# Antibody replacements at the surface of SdhE

The target is the FAD assembly factor SdhE from Candidatus Endolissoclinum faulkneri.

Target sequence: MTKALEARKKQLRYRSTHTGSKDTELILGQFANKHLESLGESDLDKYEHLLNIEHNLLYRLITNKKIPDKELDTSVLQMLRMLTLNCIK

Starting antibody Fv, numbered sequentially along each chain: VH: EVKLHQSGAELVNPGASVKISCKAPGYTYTGFRMEWVKQRPGHGLEWIGEINTYDGFTNYNEKFKDKATFTADTSSNTAYMQLSSLTSDDSAVYYCAKRPRFYWGQGTTVTVSS VL: DIELTQSPSSMYASLGERVTITCKASQDTSNYMNWFQQKPGKSPKTLIYHANDLMDGVPSRFSGSGSGQDYSLIISSLEFEDMGIYYCLQKVNGIFTFGGGTKLELK

In silico complex, binder last:
Amino acid sequence: MTKALEARKKQLRYRSTHTGSKDTELILGQFANKHLESLGESDLDKYEHLLNIEHNLLYRLITNKKIPDKELDTSVLQMLRMLTLNCIK
Amino acid sequence: EVKLHQSGAELVNPGASVKISCKAPGYTYTGFRMEWVKQRPGHGLEWIGEINTYDGFTNYNEKFKDKATFTADTSSNTAYMQLSSLTSDDSAVYYCAKRPRFYWGQGTTVTVSS
Amino acid sequence: DIELTQSPSSMYASLGERVTITCKASQDTSNYMNWFQQKPGKSPKTLIYHANDLMDGVPSRFSGSGSGQDYSLIISSLEFEDMGIYYCLQKVNGIFTFGGGTKLELK
Repeated sequence: MTKALEARKKQLRYRSTHTGSKDTELILGQFANKHLESLGESDLDKYEHLLNIEHNLLYRLITNKKIPDKELDTSVLQMLRMLTLNCIK
Repeated sequence: EVKLHQSGAELVNPGASVKISCKAPGYTYTGFRMEWVKQRPGHGLEWIGEINTYDGFTNYNEKFKDKATFTADTSSNTAYMQLSSLTSDDSAVYYCAKRPRFYWGQGTTVTVSS
Repeated sequence: DIELTQSPSSMYASLGERVTITCKASQDTSNYMNWFQQKPGKSPKTLIYHANDLMDGVPSRFSGSGSGQDYSLIISSLEFEDMGIYYCLQKVNGIFTFGGGTKLELK
């Protein structure tokens, strides 16, 4: 039971740091370190869905350079956008 | 509105196998989770399992682990479910549903003949 | 054991009536509770996801409430097109479980 949830979080942590883009990995890695362990399954669904997006498009979404469609406009995307803003470019 | 397209109805003999396809629209996704659901007349909905089409990772309901096998073709946004060793109990409508919001396919009726 | 009890199994209601359908989980679902409507001969349609988030295109008379183990689907004012069968769905520890369904018929 909890082994399935732990495995999911481990996989998502790995994916957060292995997207193929250094800029995206930096932001996602910071998010994973700060938040991933405390996310419930509904928020894990939202985060996983974002990770399934092509990495260039994902970067544009999390840096506010593209308006998300309704399926992607979630609390987790807002958390990622807030993390990006707080990192000061 | 997101619409999933499933393969057509199947009439098959006992002991045979059938493979149902489910195609999701979209070209911006590297993957998604697809759920598979069974509905028999007089029974409610039963969750069969899921596949993450990004990496092929599967999670089966224990009841169906020896009955169903999931595969996916990420390049065509298509998930597949193969049902093996069919019996009359497998006669049902089978649905796919795409997470996270559960967009449903139209259903595929499988009828296992005598 | 993971169980989901949906009640009632069937009901009659009049147009304009407030309708409440309940699902009780055997464990805390952390608001992972979805609600679907199914009309005869059709596939299910998602109404509510994650306990209280309304799907696009679903009339505002539908709402979801609850937390922990106890969840409800509410139709504030029943309309003719709301007849059908309603299902809840929970996810606990990676396992999805459907409720038994509620058949809603016009009185």

All structures and binding changes here come from computation, and none has been checked by measurement.

## Loops facing target Arg15, Asp45 and Asn52

Problem: What follows from changing heavy tyrosine 54 to phenylalanine, light tyrosine 32 to aspartate and light valine 92 to isoleucine?

Solution: Predicted affinity holds steady, and the parent sequence stays. Light Asp32 trades tyrosine's hydrogen bond to target Asp45 for a like-charge approach. The antibody shifts, however, and heavy Asp55 gains a possibly compensating salt bridge to target Arg15.

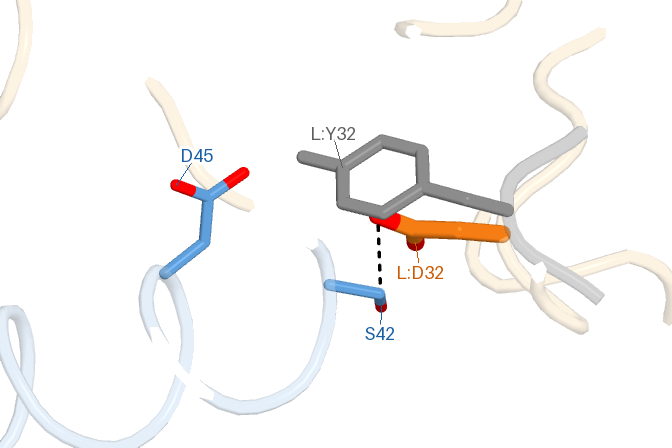
Light tyrosine 32 to aspartate beside target Ser42 and Asp45, with the old binder overlaid on the new pose, the old side chain gray, the new orange and target residues blue. Here and below, any dashes link polar atoms that lie close in one sampled model; only those that persist from model to model count as bonds in the text.

Problem: What about heavy asparagine 52 to serine, heavy arginine 101 to proline and light threonine 29 to serine?

Solution: The modelled interaction is about as strong as before. In CDR-H3, heavy Pro101 rests against target Glu71, whereas arginine hydrogen-bonded to the backbone of target Lys70. The other two positions contributed little contact. Nothing is kept.

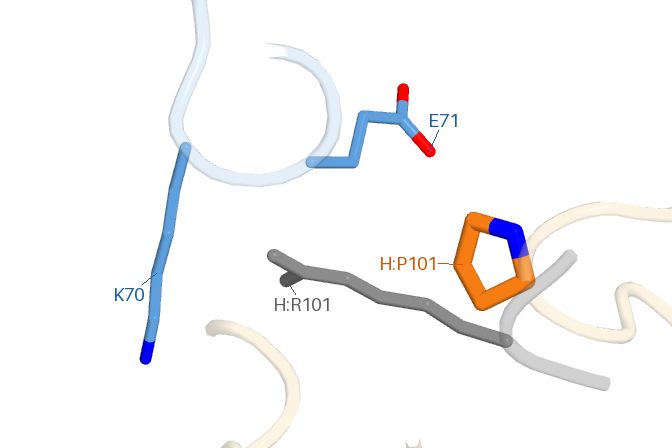
Heavy arginine 101 to proline, near target Lys70 and Glu71.

Problem: Does heavy tyrosine 54 to phenylalanine matter alone?

Solution: Little change in affinity is expected, so tyrosine stays. This CDR-H2 ring still lies against target Arg15 and now also touches target Asn52, suggesting the hydroxyl is dispensable.

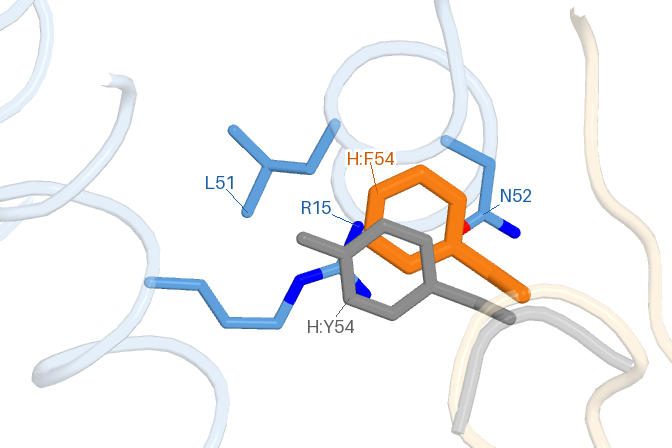
Heavy tyrosine 54 to phenylalanine, with target Arg15, Leu51 and Asn52.

Problem: How does a variant fare with heavy glycine 31 to glutamine, heavy tyrosine 54 to valine and light glycine 94 to lysine?

Solution: The modelled interface deteriorates sharply, and the variant is dropped. Losing the ring against target Arg15 may matter, but no reliable pose emerges to explain the result.

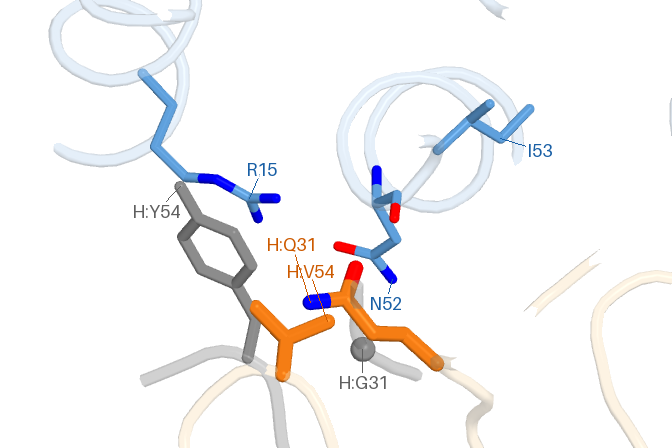
Heavy tyrosine 54 to valine and glycine 31 to glutamine, near target Arg15, Asn52 and Ile53.

Problem: What does heavy threonine 30 to serine do in CDR-H1?

Solution: Predicted affinity barely moves, and threonine is retained. Serine keeps the backbone-to-backbone hydrogen bond with target Asn52 but loses threonine's other contacts there, apparently at little net cost.

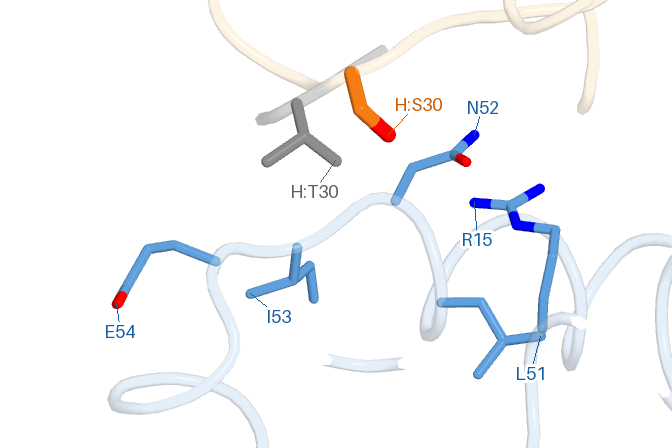
Heavy threonine 30 to serine, beside target Leu51, Asn52 and Ile53.

## CDR-H3 and the surrounding loops

Problem: What happens on changing heavy proline 100 to tyrosine?

Solution: This replacement is expected to enhance affinity greatly, and the variant becomes the parent sequence. Proline touched target His49 and Glu71. Tyrosine lies against target Asp45 and His49 and hydrogen-bonds to the Glu71 backbone, so a larger ring with a polar tip seems to fit this patch better. Heavy Arg101 also takes over the salt bridge to target Glu71 from heavy Lys98.

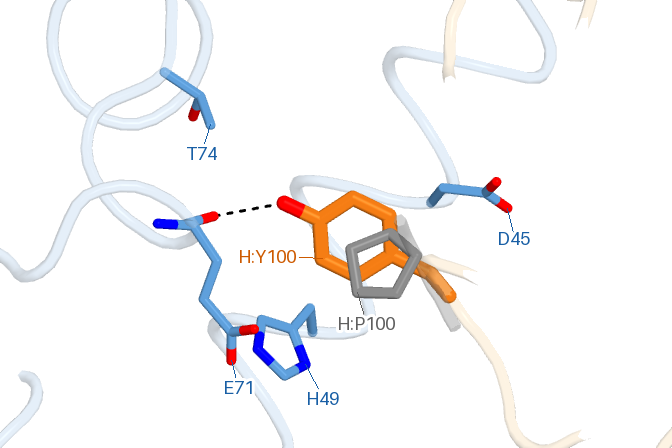
Heavy proline 100 to tyrosine, among target Asp45, His49, Glu71 and Thr74.

Problem: Where do heavy tyrosine 54 to arginine, heavy aspartate 55 to serine and light glycine 94 to aspartate lead?

Solution: The modelled interaction gets much weaker, so none is adopted. With no dependable pose, the cause is uncertain. Heavy Arg54 might repel target Arg15, light Asp94 might repel target Glu41, and heavy Asp55 had hydrogen-bonded to target Gln11.

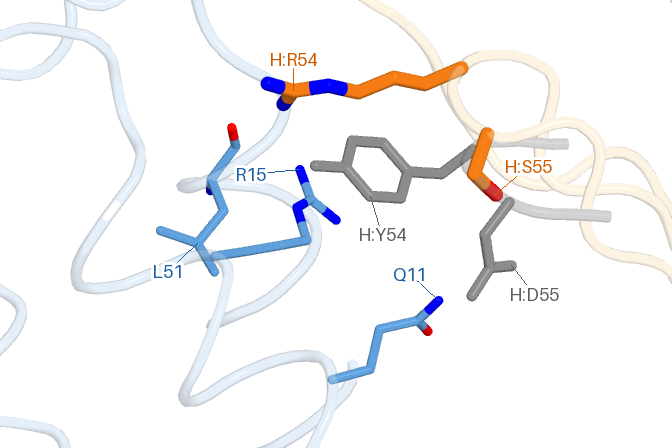
Heavy tyrosine 54 to arginine and aspartate 55 to serine, near target Gln11 and Arg15.

Problem: Suppose the light chain takes tyrosine 32 to phenylalanine, tyrosine 49 to aspartate and isoleucine 95 to methionine. What then?

Solution: A large drop in affinity is predicted, and the parent sequence stands. Light Phe32 loses the hydrogen bond to target Asp45 and most of its packing. Light framework position 49 loses a glancing contact with target Lys70, and light Met95 no longer touches target Met1. Since the earlier variant with light Asp32 held steady, the missing hydroxyl may not be the whole explanation.

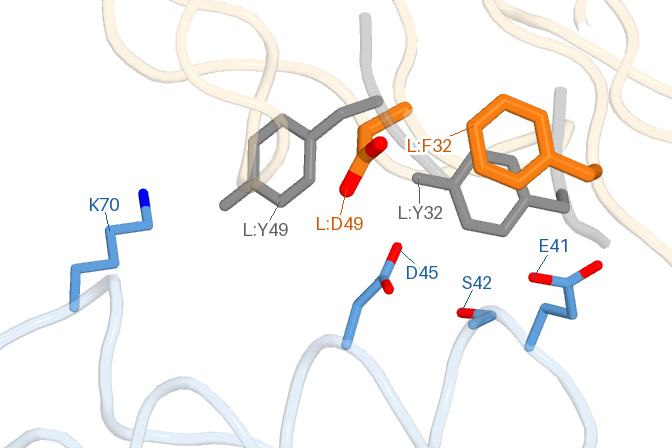
Light tyrosine 32 to phenylalanine and tyrosine 49 to aspartate, with target Glu41, Ser42, Asp45 and Lys70.

## The charged face around target Glu41, Asp45 and Glu48

Problem: What is the effect of heavy threonine 30 to lysine, heavy arginine 99 to serine and light lysine 91 to tyrosine?

Solution: Together they are expected to reduce affinity severely and are discarded. The pose is unresolved, but heavy Arg99 and light Lys91 had formed salt bridges to target Asp45 and Glu41 respectively, which neutral side chains cannot do.

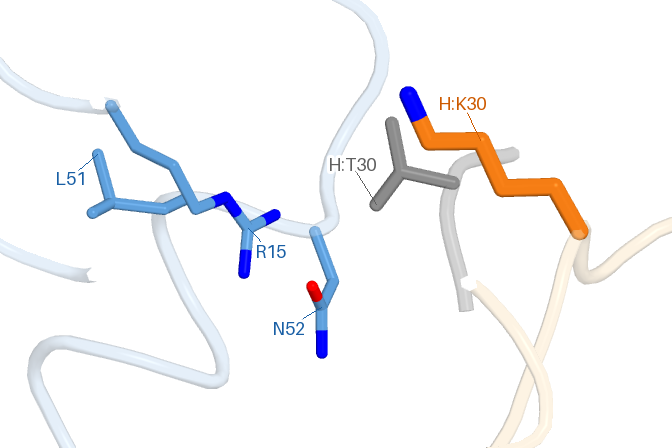
Heavy threonine 30 to lysine, overlaid on the parent's pose near target Arg15, Leu51 and Asn52.

Problem: How does the interface respond to heavy arginine 33 to phenylalanine, heavy arginine 101 to glutamine and light glycine 94 to arginine?

Solution: The modelled interface deteriorates greatly, leaving the parent sequence in place. The antibody moves, and the heavy replacements lose salt bridges to target Glu48 and Glu71. Light Arg94 pairs with target Glu48 instead but approaches target Arg8, which may offset that gain.

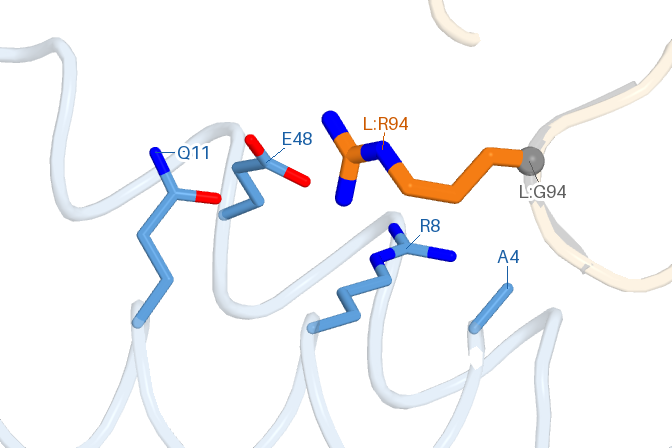
Light glycine 94 to arginine near target Arg8 and Glu48, with the old binder overlaid on the new pose.

Problem: What comes of heavy glycine 31 to arginine with light lysine 91 to arginine?

Solution: The modelled interaction gets stronger, and both enter the parent sequence. Heavy Arg31 keeps its backbone hydrogen bond to target Asn52 and adds packing there. In CDR-L3, light Arg91 preserves the salt bridge to target Glu41. Their separate contributions are unknown.

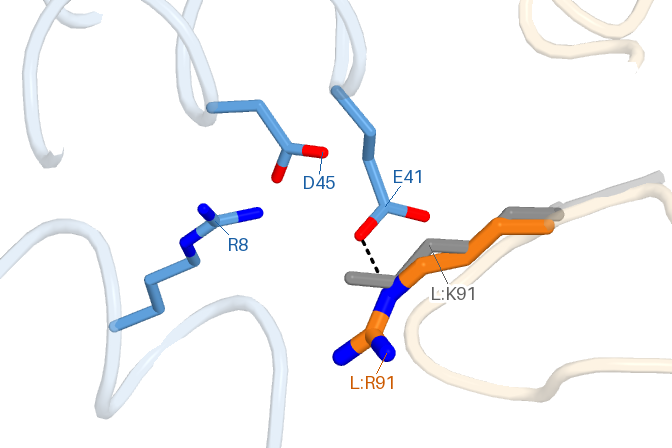
Light lysine 91 to arginine, among target Arg8, Glu41 and Asp45.

Problem: Do light valine 92 to histidine and isoleucine 95 to valine make a difference?

Solution: The modelled interface is essentially unchanged, and neither is kept. Before and after, light position 92 only grazes target Glu41, while light position 95 makes no lasting contact.

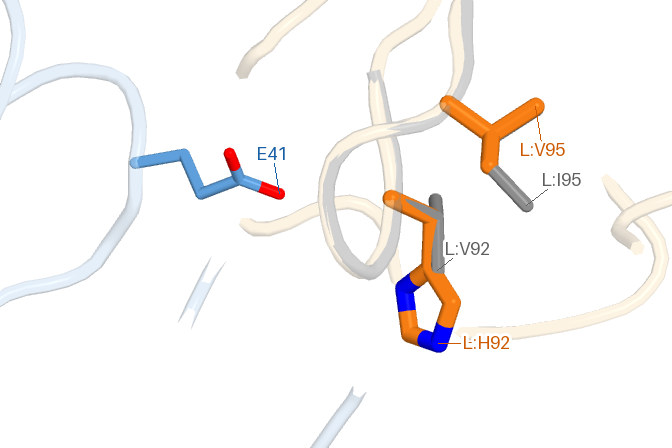
Light valine 92 to histidine and isoleucine 95 to valine, with target Glu41.

## Loops facing target Glu48, His49, Asn52 and Glu71

Problem: What if the heavy chain takes arginine 31 to glutamate, arginine 99 to phenylalanine and tyrosine 100 to valine?

Solution: Expected affinity falls steeply, and the variant is set aside. The antibody shifts, and all three positions lose steady contact. Removing both the salt bridge to target Asp45 and the ring against target His49 plausibly unseats CDR-H3.

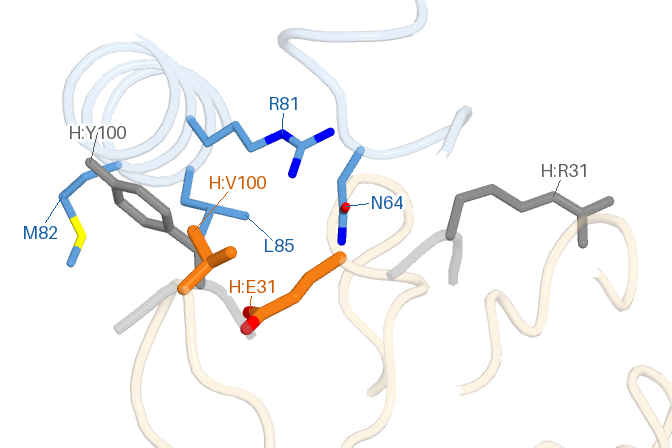
Heavy tyrosine 100 to valine and arginine 31 to glutamate, with the old binder overlaid on the new pose and target Asn64, Arg81, Met82 and Leu85 drawn.

Problem: And heavy tyrosine 29 to serine, phenylalanine 57 to tryptophan and tyrosine 100 to aspartate?

Solution: The modelled interaction gets far weaker, so the parent sequence continues. Heavy Asp100 hydrogen-bonds to target His49 but gives up the ring's broad packing and puts negative charge near target Asp45. Heavy positions 29 and 57 also lose contact with target Ile53 and Ala7, so the cost may be shared.

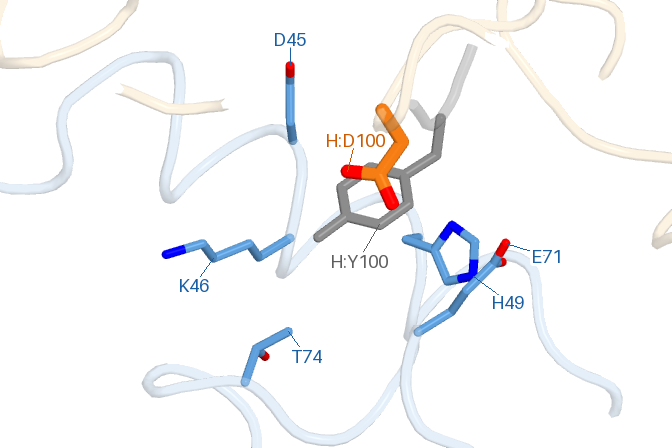
Heavy tyrosine 100 to aspartate, among target Asp45, Lys46, His49 and Glu71.

Problem: What results from heavy arginine 101 to aspartate, heavy tyrosine 103 to histidine and light tyrosine 32 to phenylalanine?

Solution: These replacements are expected to reduce affinity greatly and are not retained. No trustworthy pose shows why. Both heavy residues had bonded to target Glu71, which aspartate might repel, and light Phe32 lacks the hydroxyl that reached target Asp45.

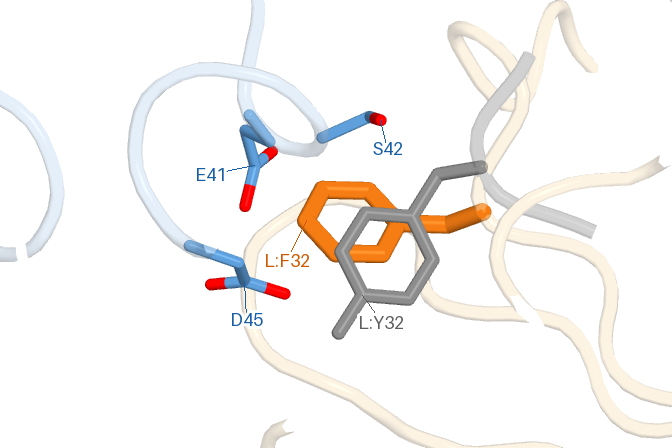
Light tyrosine 32 to phenylalanine, beside target Glu41, Ser42 and Asp45.

Problem: How do heavy threonine 30 to asparagine, heavy arginine 31 to glycine and light valine 92 to histidine combine?

Solution: The modelled interface improves, and this variant becomes the parent sequence. Where threonine had lost steady contact, heavy Asn30 hydrogen-bonds to the backbones of target Leu51 and Asn52. Heavy Gly31 keeps its backbone bond to target Asn52, and light His92 only brushes target Glu41. The contacts point toward heavy Asn30, though no variant isolates it.

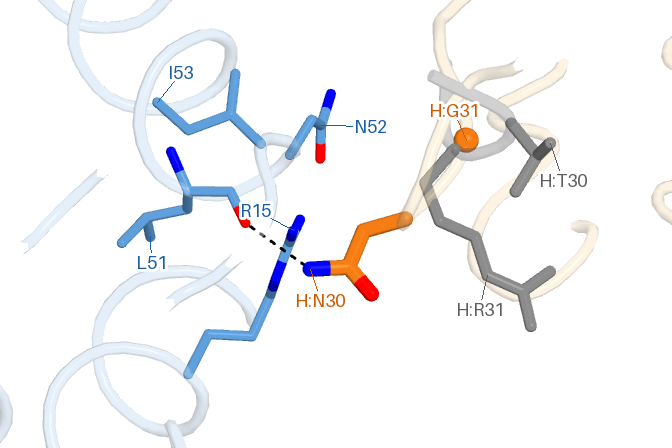
Heavy arginine 31 to glycine and threonine 30 to asparagine, near target Leu51, Asn52 and Ile53.

Problem: What does heavy arginine 33 to glutamine do alone?

Solution: It is expected to reduce affinity, so arginine stays. Glutamine loses the salt bridge to target Glu48 and scarcely reaches it. That pairing apparently outweighs arginine's closeness to positively charged target Arg8.

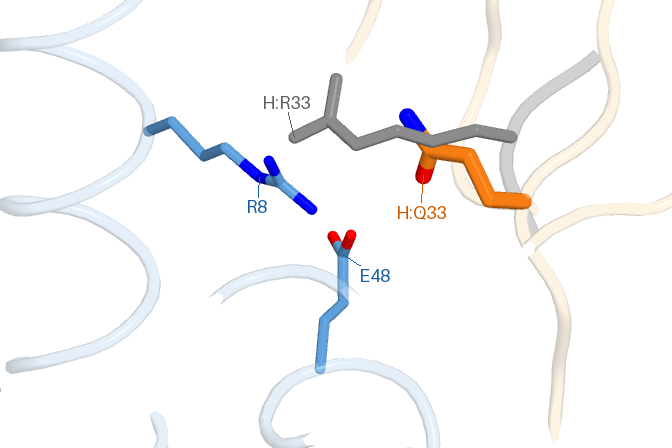
Heavy arginine 33 to glutamine, with target Arg8 and Glu48.

## The whole interface

The best design carries heavy Asn30 and Tyr100 with light Arg91 and His92. Its modelled interface is confident and greatly improved over the start.

Its sequence is: VH: EVKLHQSGAELVNPGASVKISCKAPGYTYNGFRMEWVKQRPGHGLEWIGEINTYDGFTNYNEKFKDKATFTADTSSNTAYMQLSSLTSDDSAVYYCAKRYRFYWGQGTTVTVSS VL: DIELTQSPSSMYASLGERVTITCKASQDTSNYMNWFQQKPGKSPKTLIYHANDLMDGVPSRFSGSGSGQDYSLIISSLEFEDMGIYYCLQRHNGIFTFGGGTKLELK

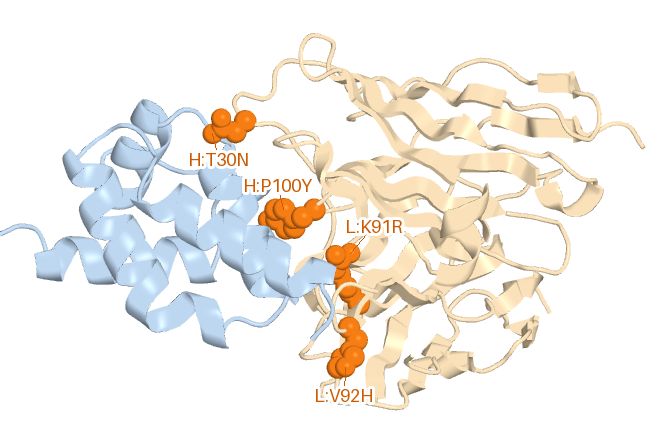
The final complex, with the target pale blue, the binder pale orange and side chains differing from the start as orange spheres.

The predictions most clearly favor tyrosine at heavy 100, against target Asp45, His49 and Glu71, and arginine at heavy 33, paired with target Glu48. With evidence only from combined replacements, they also favor positive side chains at heavy 99 and light 91 for target Asp45 and Glu41, asparagine at heavy 30 for the target backbone at Leu51 and Asn52, and an aromatic ring at heavy 54 against target Arg15. Heavy Arg101 and light Tyr32 make useful-looking bonds, although early variants tolerated their loss.

The predictions argue against neutralizing heavy Arg33 and, less cleanly, against shrinking heavy Tyr100, removing several salt bridges at once or putting a charged side chain at light 94.